Side-chain swaps in an antibody Fv against MMP1509

The site on MMP1509, a UPF0212 protein from Methanococcus maripaludis, poses a problem of mixed chemistry. Acidic side chains lie among aliphatic and aromatic ones across helix, strand and loop, so a binder has to cover the greasy patches while compensating the polar groups it strips of water.

The target sequence is: MGNYHVTLQASYIAKNVEDVEDAIGVAISQIGKLLNKGSLDYVDIDVGLTICPKCGEPIDCVLVVAKTAIVGILLSMKVFNAESPEHAVRIAKSSIGRALKDIPLEDVDVVEI

The starting Fv is: VH: QVQLQESGPGLVKPSETLSLTCTVSGFSISGNYWHWVRQAPGKGLEWLGVIGAEGSTYYNTPFTSRLTISVDTSKNQFSLKLSSVTAADTAVYYCARNESNGLGHWGQGTLVTVSS VL: EIVLTQSPDFQSVTPKEKVTITCRASQSVVYNLHWYQQKPDQSPKLLIKHALVLESGIPSRFSGSGSGTDFTLTINSLEAEDAATYYCQQTYNDPRTFGQGTKLEIK

A model of the two together, with the target as the first chain:
Amino acid sequence: MGNYHVTLQASYIAKNVEDVEDAIGVAISQIGKLLNKGSLDYVDIDVGLTICPKCGEPIDCVLVVAKTAIVGILLSMKVFNAESPEHAVRIAKSSIGRALKDIPLEDVDVVEI
Amino acid sequence: QVQLQESGPGLVKPSETLSLTCTVSGFSISGNYWHWVRQAPGKGLEWLGVIGAEGSTYYNTPFTSRLTISVDTSKNQFSLKLSSVTAADTAVYYCARNESNGLGHWGQGTLVTVSS
Amino acid sequence: EIVLTQSPDFQSVTPKEKVTITCRASQSVVYNLHWYQQKPDQSPKLLIKHALVLESGIPSRFSGSGSGTDFTLTINSLEAEDAATYYCQQTYNDPRTFGQGTKLEIK
């Protein structure tokens, strides 16, 4: 039994957005609403980073093309009394996945705390 | 509607333990993370710590040796104890609810004065 | 820990004017910065989450912008009821920290 900090990443598709800030604001707002509706207000939200394919520097995990954007959103929670790190990830994916429905999720990190 | 209310003694003597309780209504305490924040008179906000769904806590560094946050799920309450207080601990103490990193619901605050 | 420095510390403002308050972080917090309003003798009230997202029930004259280390809270047409102290808060790293506050008063 252990306590774990689990980080997942969601890919959110934002439509009718003008720029990076608009895309990020829409993604955070919509994911936050879904988490609140699912009673998951305790899940922390952050914007993910990715690597720029031209310069190799970290950039916000956002790509905007023709007013449509893909936004990488980091979602993290603490999971207590899990049997293993893998069990903690399954708990987090199940809980968050039910609230986010069709939004894709992948695990990014799990750390014992 | 979620409501938070701080309660406890408004006056504490130096070297004693400050003890406050936050009563939560409109939401189950076991379903979220709960914070304590304080504000010395005329000063800014200072985050003290947080308690999680199963009673796990994280305290701001200066308070790790003096601060205890606890939860009583049967009463839908969480509590703060700060030991060995001095005049520097005189402040308004707030409890607050975590809402996706932001503190979206706050208690009204309670002034605690540390005076000999 | 991450230090947040607000500017200005104090501002006397005229109603209906645009007001800008800044918050600078000692290291990048990406978008994990939130804004609060505190009126005299009241609890803080959450205005903006994640630098950009207006909290439900907050008037649209409030907006937030910025990322990384530099953030701005804007009140587009100040109303008398906006006289308050404003705080930024980062939640990127524990311990979570607040800026020192910016006090707005009405001329």
């Amino acid at each position: 039994m252990g306590n774990y900090h689990v980080t997942l990443q969601a890919s959110y598709i934002a439509k009718n957005v003008e720029d990076v800030e608009d895309a990020i604001g829409v993604a955070i707002s919509q994911i936050g609403k879904l988490l609140n509706k699912g009673s998951l207000d305790y899940v922390d939200i952050d914007v993910g980073l990715t690597i720029c394919p031209k310069c190799g520097e970290p950039i916000d995990c956002v790509l905007v093309v023709a007013k449509t954007a893909i936004v990488g959103i980091l979602l993290s929670m603490k999971v207590f009394n899990a049997e293993s790190p893998e069990h903690a990830v399954r708990i987090a994916k199940s809980s968050i996945g039910r609230a986010l429905k069709d939004i894709p999720l992948e695990d990014v990190d799990v750390v014992e705390i | 509607q979620v409501q938070l209310q701080e309660s406890g003694p408004g006056l504490v003597k130096p070297s004693e333990t400050l003890s406050l309780t936050c009563t939560v209504s409109g939401f189950s305490i076991s379903g979220n993370y709960w914070h304590w924040v304080r504000q010395a008179p005329g000063k800014g906000l200072e985050w003290l710590g947080v308690i999680g769904a199963e009673g796990s806590t994280y305290y701001n560094t200066p308070f790790t040796s003096r601060l205890t946050i606890s939860v009583d799920t049967s009463k839908n309450q969480f509590s703060l104890k700060l030991s060995s207080v001095t005049a520097a601990d005189t402040a308004v103490y707030y409890c607050a609810r975590n809402e996706s990193n932001g503190l979206g619901h706050w208690g009204q605050g309670t002034l605690v004065t540390v005076s000999s | 820990e991450i230090v947040l420095t607000q500017s200005p510390d104090f501002q006397s403002v005229t109603p209906k004017e645009k007001v800008t308050i800044t918050c600078r972080a000692s290291q990048s917090v990406v978008y994990n910065l939130h804004w609060y309003q505190q009126k005299p003798d009241q609890s803080p009230k959450l205005l903006i989450k994640h630098a950009l997202v207006l909290e439900s029930g907050i008037p649209s004259r409030f907006s937030g912008s910025g990322s990384g280390t530099d953030f701005t809270l804007t009140i587009n047409s100040l109303e008398a009821e906006d006289a308050a102290t404003y705080y930024c808060q980062q939640t990127y790293n524990d311990p979570r920290t607040f800026g020192q506050g910016t006090k707005l008063e009405i001329k």

HC and LC denote the antibody's heavy and light chains, each numbered sequentially. Every variant is made from, and compared with, the best design so far, called the template. All structures and outcomes here are predictions from models, with no experiment behind them.

1. The first swap is HC tyrosine 33 to phenylalanine, in CDR-H1. The starting Fv has no reliable placement on the target, so the tyrosine's partners are unknown. Predicted affinity is lower. The variant cannot be placed reliably either, but since only the hydroxyl is removed, that group presumably contributes something.

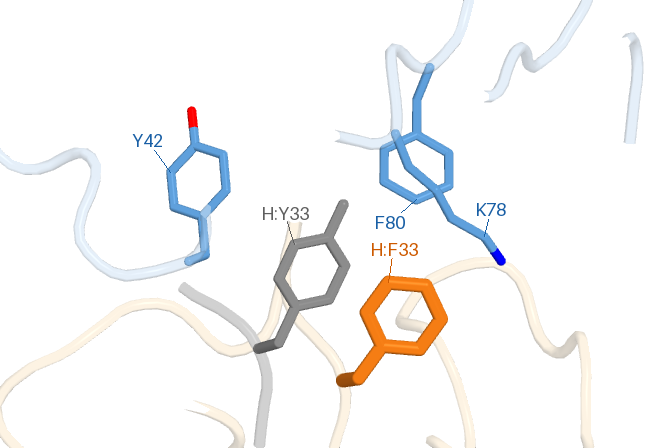
HC tyrosine 33 to phenylalanine, with the old side chain in gray, the new one in orange, and target Tyr42, Lys78 and Phe80 in blue. Only one of the repeated predictions is pictured each time, with dashes for its possible hydrogen bonds; the text follows the consensus of the predictions, so the two can differ.

2. Next door, HC asparagine 32 goes to histidine, again with no known contacts for the old residue. The swap is computed to be probably unfavorable. It trades a small amide for a bulkier imidazole, but the pose is too uncertain to show whether that matters.

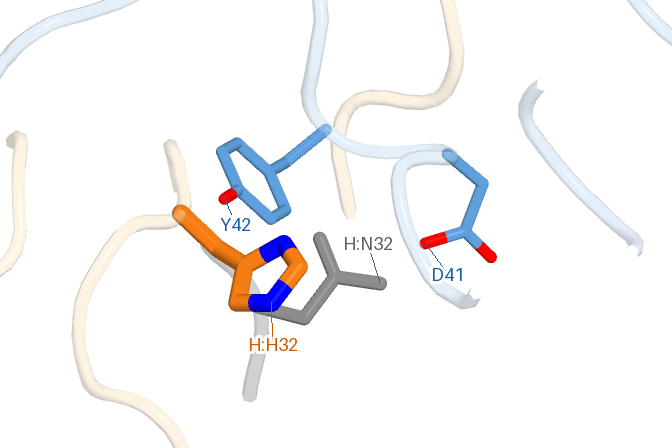
HC asparagine 32 to histidine, shown with target Asp41 and Tyr42.

3. In CDR-L1, LC tyrosine 31, whose partners are likewise undefined, becomes isoleucine. This variant is predicted to bind worse. No contacts can be assigned, though a side chain branched close to the backbone may be a poor substitute for a flat ring with a polar tip.

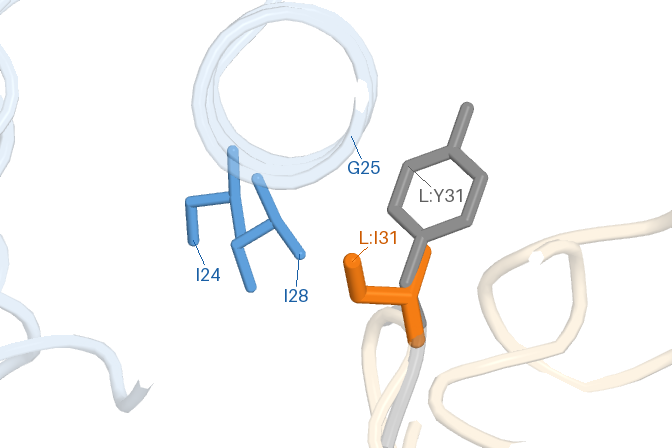
LC tyrosine 31 to isoleucine, with the old binder laid onto the new pose and target Ile24, Gly25 and Ile28 drawn.

4. HC asparagine 98 to glutamate lengthens a CDR-H3 side chain of unknown contacts and gives it a negative charge. Predicted binding is reduced. The geometry stays unresolved, but glutamate cannot donate hydrogen bonds as the amide can, and it plausibly suits an acidic site poorly.

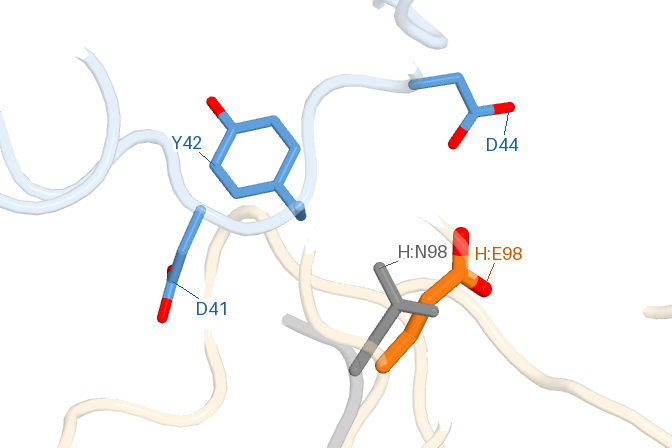
HC asparagine 98 to glutamate, shown with target Asp41, Tyr42 and Asp44.

5. HC glutamate 54 to threonine takes a charge out of CDR-H2, at a position with no assignable partner. The swap is computed to be unfavorable. There is no trustworthy pose to explain this, although it suggests that simply removing an acid is not enough against an acidic target.

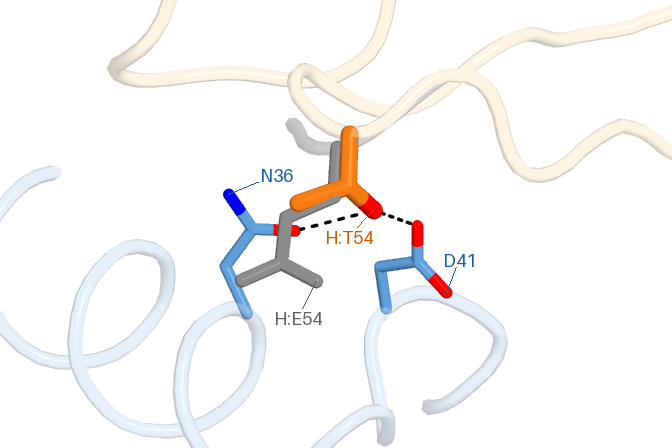
HC glutamate 54 to threonine, with the old binder superposed on the new pose and target Asn36 and Asp41 drawn.

6. Further along CDR-H2, HC serine 56, also unplaced against the target, becomes lysine. Predicted affinity is lower than the template's. The lysine's contacts are uncertain; perhaps a long, flexible cation is unsuited to its local surroundings, whatever the site's overall charge.

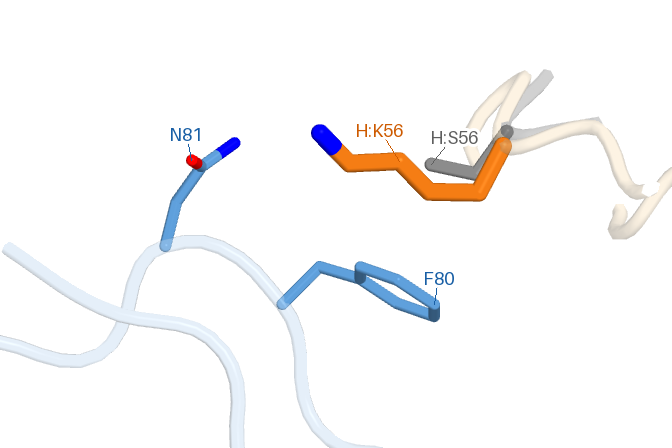
HC serine 56 to lysine, with the old binder laid onto the new pose and target Phe80 and Asn81 drawn.

7. HC arginine 97 to lysine keeps the positive charge at the base of CDR-H3, where the arginine's partners cannot be read. Predicted binding is probably reduced. If the loss is real, it may reflect the broader hydrogen bonding of a flat guanidinium group, but no dependable structure shows that.

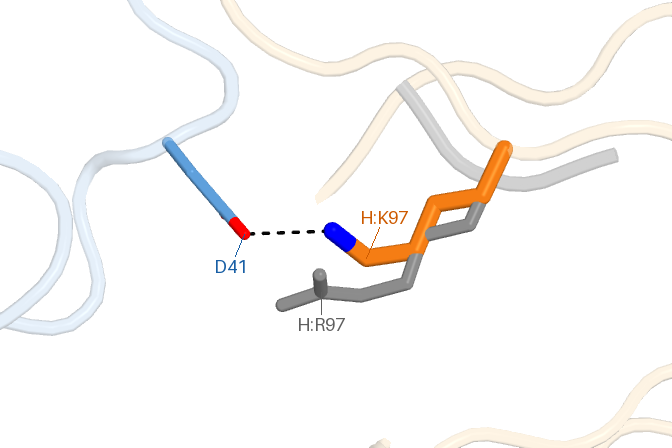
HC arginine 97 to lysine, shown with target Asp41.

8. Back in CDR-L1, LC tyrosine 31, still without defined contacts, is changed to arginine. The variant is predicted to bind worse, and its docking remains doubtful. A positive charge apparently does not make up for the phenol ring, even with so many target carboxylates available.

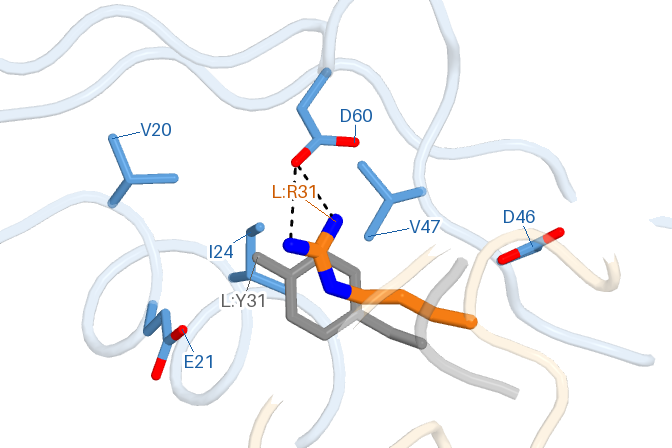
LC tyrosine 31 to arginine, shown with target Glu21, Ile24, Asp46, Val47 and Asp60.

9. LC tyrosine 31 to methionine puts a flexible, nonpolar chain in place of the same unplaced ring. Predicted affinity is lower, with no firm contacts to inspect. Taken with isoleucine and arginine, this suggests that neither hydrophobicity nor length replaces tyrosine's ring, its hydroxyl, or both.

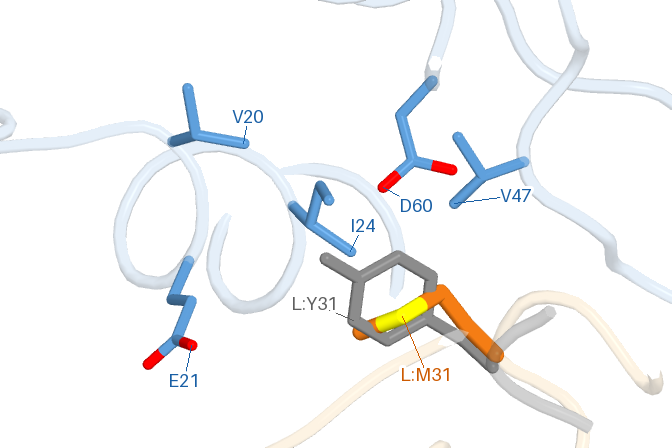
LC tyrosine 31 to methionine, shown with target Val20, Glu21, Ile24, Val47 and Asp60.

10. HC tyrosine 33 to tryptophan enlarges the CDR-H1 aromatic, whose neighbors on the target are undetermined. This swap is computed to be unfavorable, and the pose stays ambiguous. Since phenylalanine also loses, the position seems to prefer tyrosine's particular size and polarity over aromatic character alone.

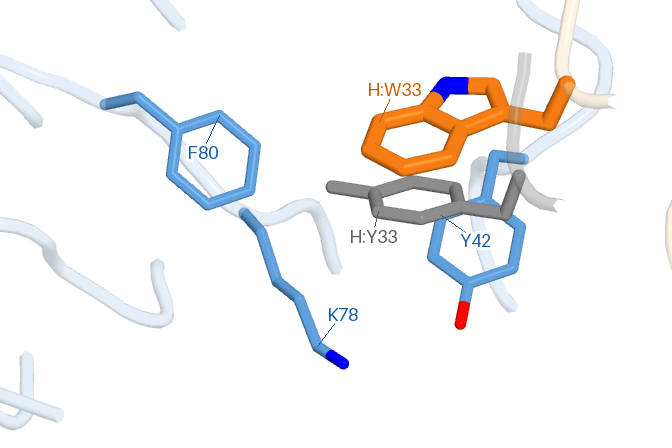
HC tyrosine 33 to tryptophan, shown with target Tyr42, Lys78 and Phe80.

11. HC glycine 52 to arginine adds a large side chain at a CDR-H2 position with no established contacts. Predicted binding is reduced. Crowding or backbone strain is a common price for replacing glycine, though the model is too uncertain to show either.

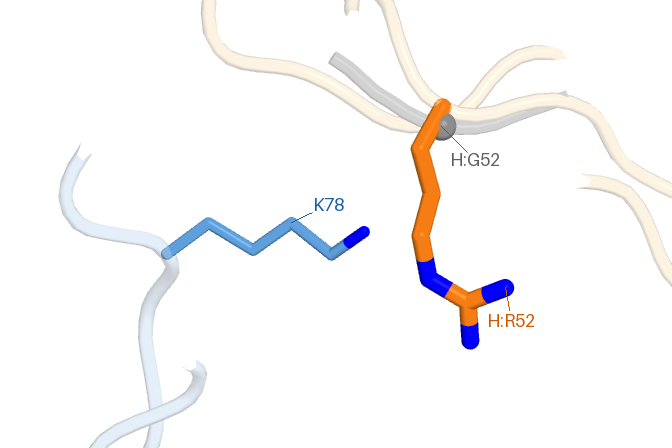
HC glycine 52 to arginine, with the old binder superposed on the new pose and target Lys78 drawn.

12. HC glutamate 54, its partners still unknown, now becomes tyrosine. The variant is predicted to bind worse, so the starting Fv remains the template. Both a small and a large neutral residue trail glutamate here, and there are no reliable contacts to say why.

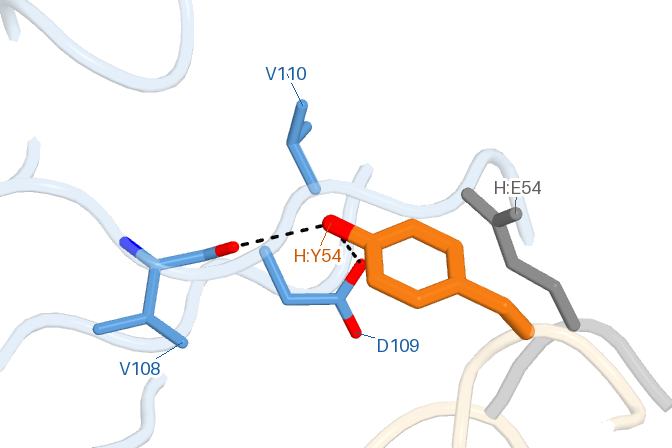
HC glutamate 54 to tyrosine, with the old binder laid onto the new pose and target Val108, Asp109 and Val110 drawn.

13. In CDR-H3, HC serine 100, which has no assignable contacts, is swapped to asparagine. Predicted affinity is far higher, and this variant becomes the template. The complex now has a well-defined pose. The HC Asn100 side chain hydrogen bonds to the backbone of target Leu40, Asp41 and Val43, while its main chain bonds to that of Asp41. It also rests against target Asp41 and Ile45. The likely explanation is that an amide reaches further than a serine hydroxyl and presents separate donor and acceptor groups, letting it engage several peptide units of the target loop at once. Such directional bonds could fix the position of the whole Fv.

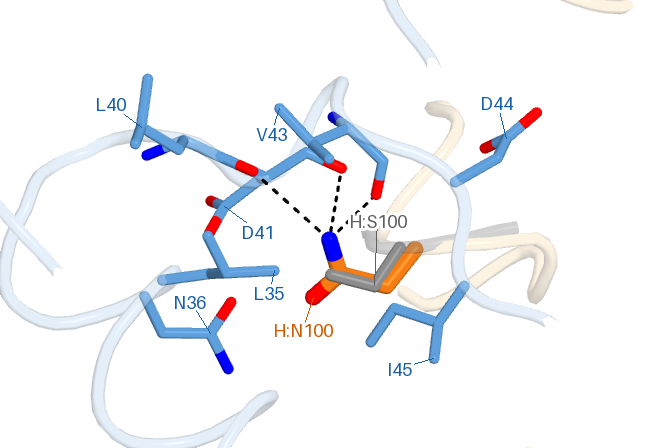
HC serine 100 to asparagine, shown with target Leu35, Asn36, Leu40, Asp41, Val43, Asp44 and Ile45.

14. HC serine 56 to tyrosine replaces a CDR-H2 residue that, in this template, hydrogen bonds to target Lys78. Predicted binding is improved, and the swap is carried forward. The tyrosine gives up that bond and lies against target Lys78 and Phe80. Elsewhere, LC Tyr31 gains a hydrogen bond to target Asp60, while HC Tyr33 loses contact with target Lys78, and both HC Asn98 and the HC Asn101 backbone lose bonds to target Asp44. Covering a phenyl ring and the hydrocarbon stem of a lysine probably outweighs those losses. The nearby charge of target Lys78 could also account for the earlier result with lysine here.

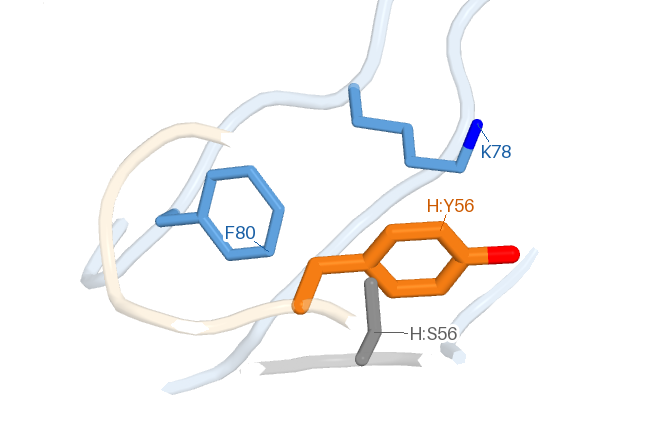
HC serine 56 to tyrosine, shown with target Lys78 and Phe80.

15. HC asparagine 32 to histidine is tried on the current template, where the CDR-H1 asparagine sits against target Tyr42. Predicted binding is essentially unchanged, and the template keeps asparagine. The histidine exchanges that contact for a hydrogen bond to target Asp41. HC Tyr33 regains target Lys78, the HC Asn101 backbone bonds to target Asp44 again, and LC Val30 settles against target Val47, but HC Arg97 loses its packing against target Asp41. These changes seem to cancel, and histidine offers no computed advantage in either background.

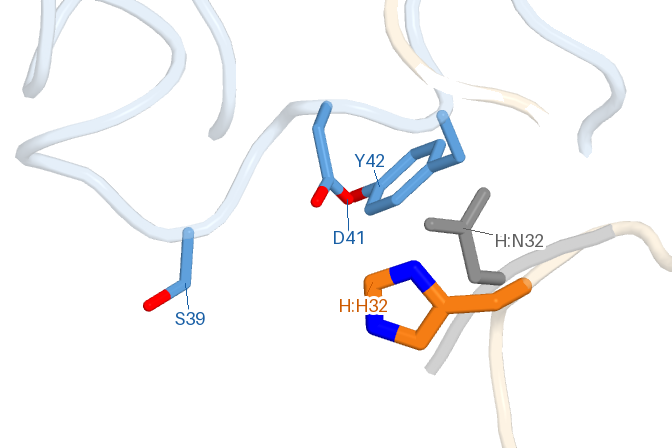
HC asparagine 32 to histidine, shown with target Ser39, Asp41 and Tyr42.

16. LC valine 30 to serine alters a CDR-L1 residue that only grazes target Asp46 and Val47. The swap is computed to be favorable and joins the template. The serine hydrogen bonds to target Asp46, and a hydroxyl is plausibly a better neighbor for that carboxylate than valine's methyl groups. Across the interface, HC Ala53 now meets target Phe80 and HC Asn101 bonds to target Asp44. HC Asn32 leaves target Tyr42, and the side chains of HC Asn100 and Asn101 lose bonds to the target backbone at Asp41 and Ile45, respectively. The new serine bond may therefore be only part of the explanation.

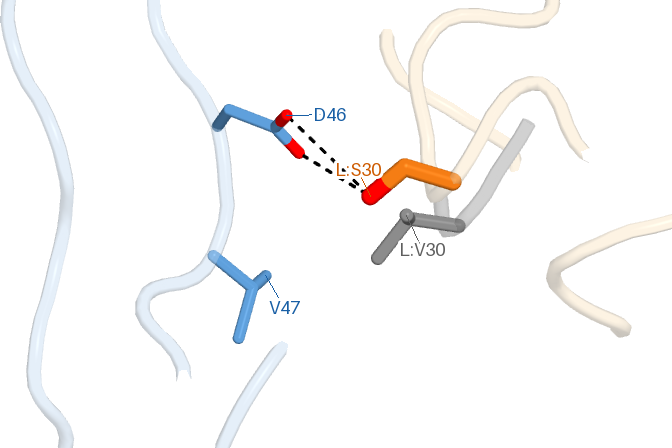
LC valine 30 to serine, shown with target Asp46 and Val47.

The best design of the series combines HC Asn100, HC Tyr56 and LC Ser30. It has a confidently modelled interface and is predicted to bind far better than the start.

Its sequence is: VH: QVQLQESGPGLVKPSETLSLTCTVSGFSISGNYWHWVRQAPGKGLEWLGVIGAEGYTYYNTPFTSRLTISVDTSKNQFSLKLSSVTAADTAVYYCARNENNGLGHWGQGTLVTVSS VL: EIVLTQSPDFQSVTPKEKVTITCRASQSVSYNLHWYQQKPDQSPKLLIKHALVLESGIPSRFSGSGSGTDFTLTINSLEAEDAATYYCQQTYNDPRTFGQGTKLEIK

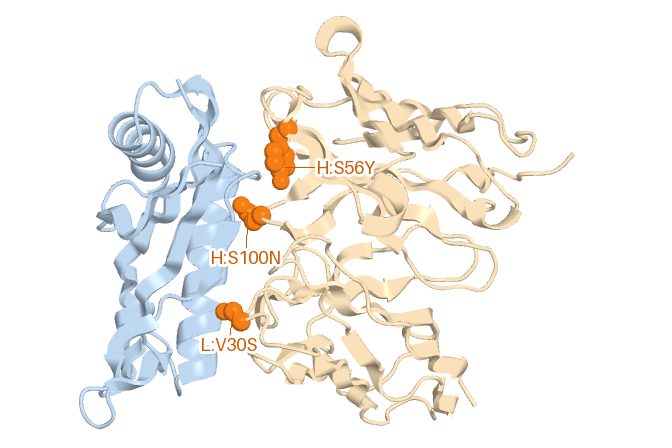
The whole final complex, with the target in pale blue, the binder in pale orange, and side chains that differ from the start as orange spheres.

Above all, the predictions favor a CDR-H3 that hydrogen bonds to the target's loop backbone. Asparagine at HC 100, which gives the largest computed gain, engages target Leu40, Asp41 and Val43. Around it, HC Asn98 bonds to the backbone of target Asp41, HC Arg97 forms a salt bridge with that residue's carboxylate, and HC Asn101 bonds to target Asp44.

On either side, they favor tyrosines: HC Tyr56 against target Lys78 and Phe80, HC Tyr33 against target Tyr42, and LC Tyr31 over target Ile24 and Val47 with a hydrogen bond to Asp60. Target Asp46 is served by small neutral donors, LC Ser30 and LC Asn32. LC His50, Leu52 and Val53 cover the target helix from Glu21 to Ser29, although no variant tests them.

The predictions argue against replacing the tyrosines at HC 33 and LC 31, or HC Glu54, which lies against target Phe80. They also disfavor glutamate at HC 98, arginine at HC 52, lysine at HC 56 and probably lysine at HC 97, with the caution that all these comparisons come from uncertain poses. Overall, they favor amides facing exposed backbone, hydrogen-bond donors beside carboxylates and rings over nonpolar patches, rather than added charge.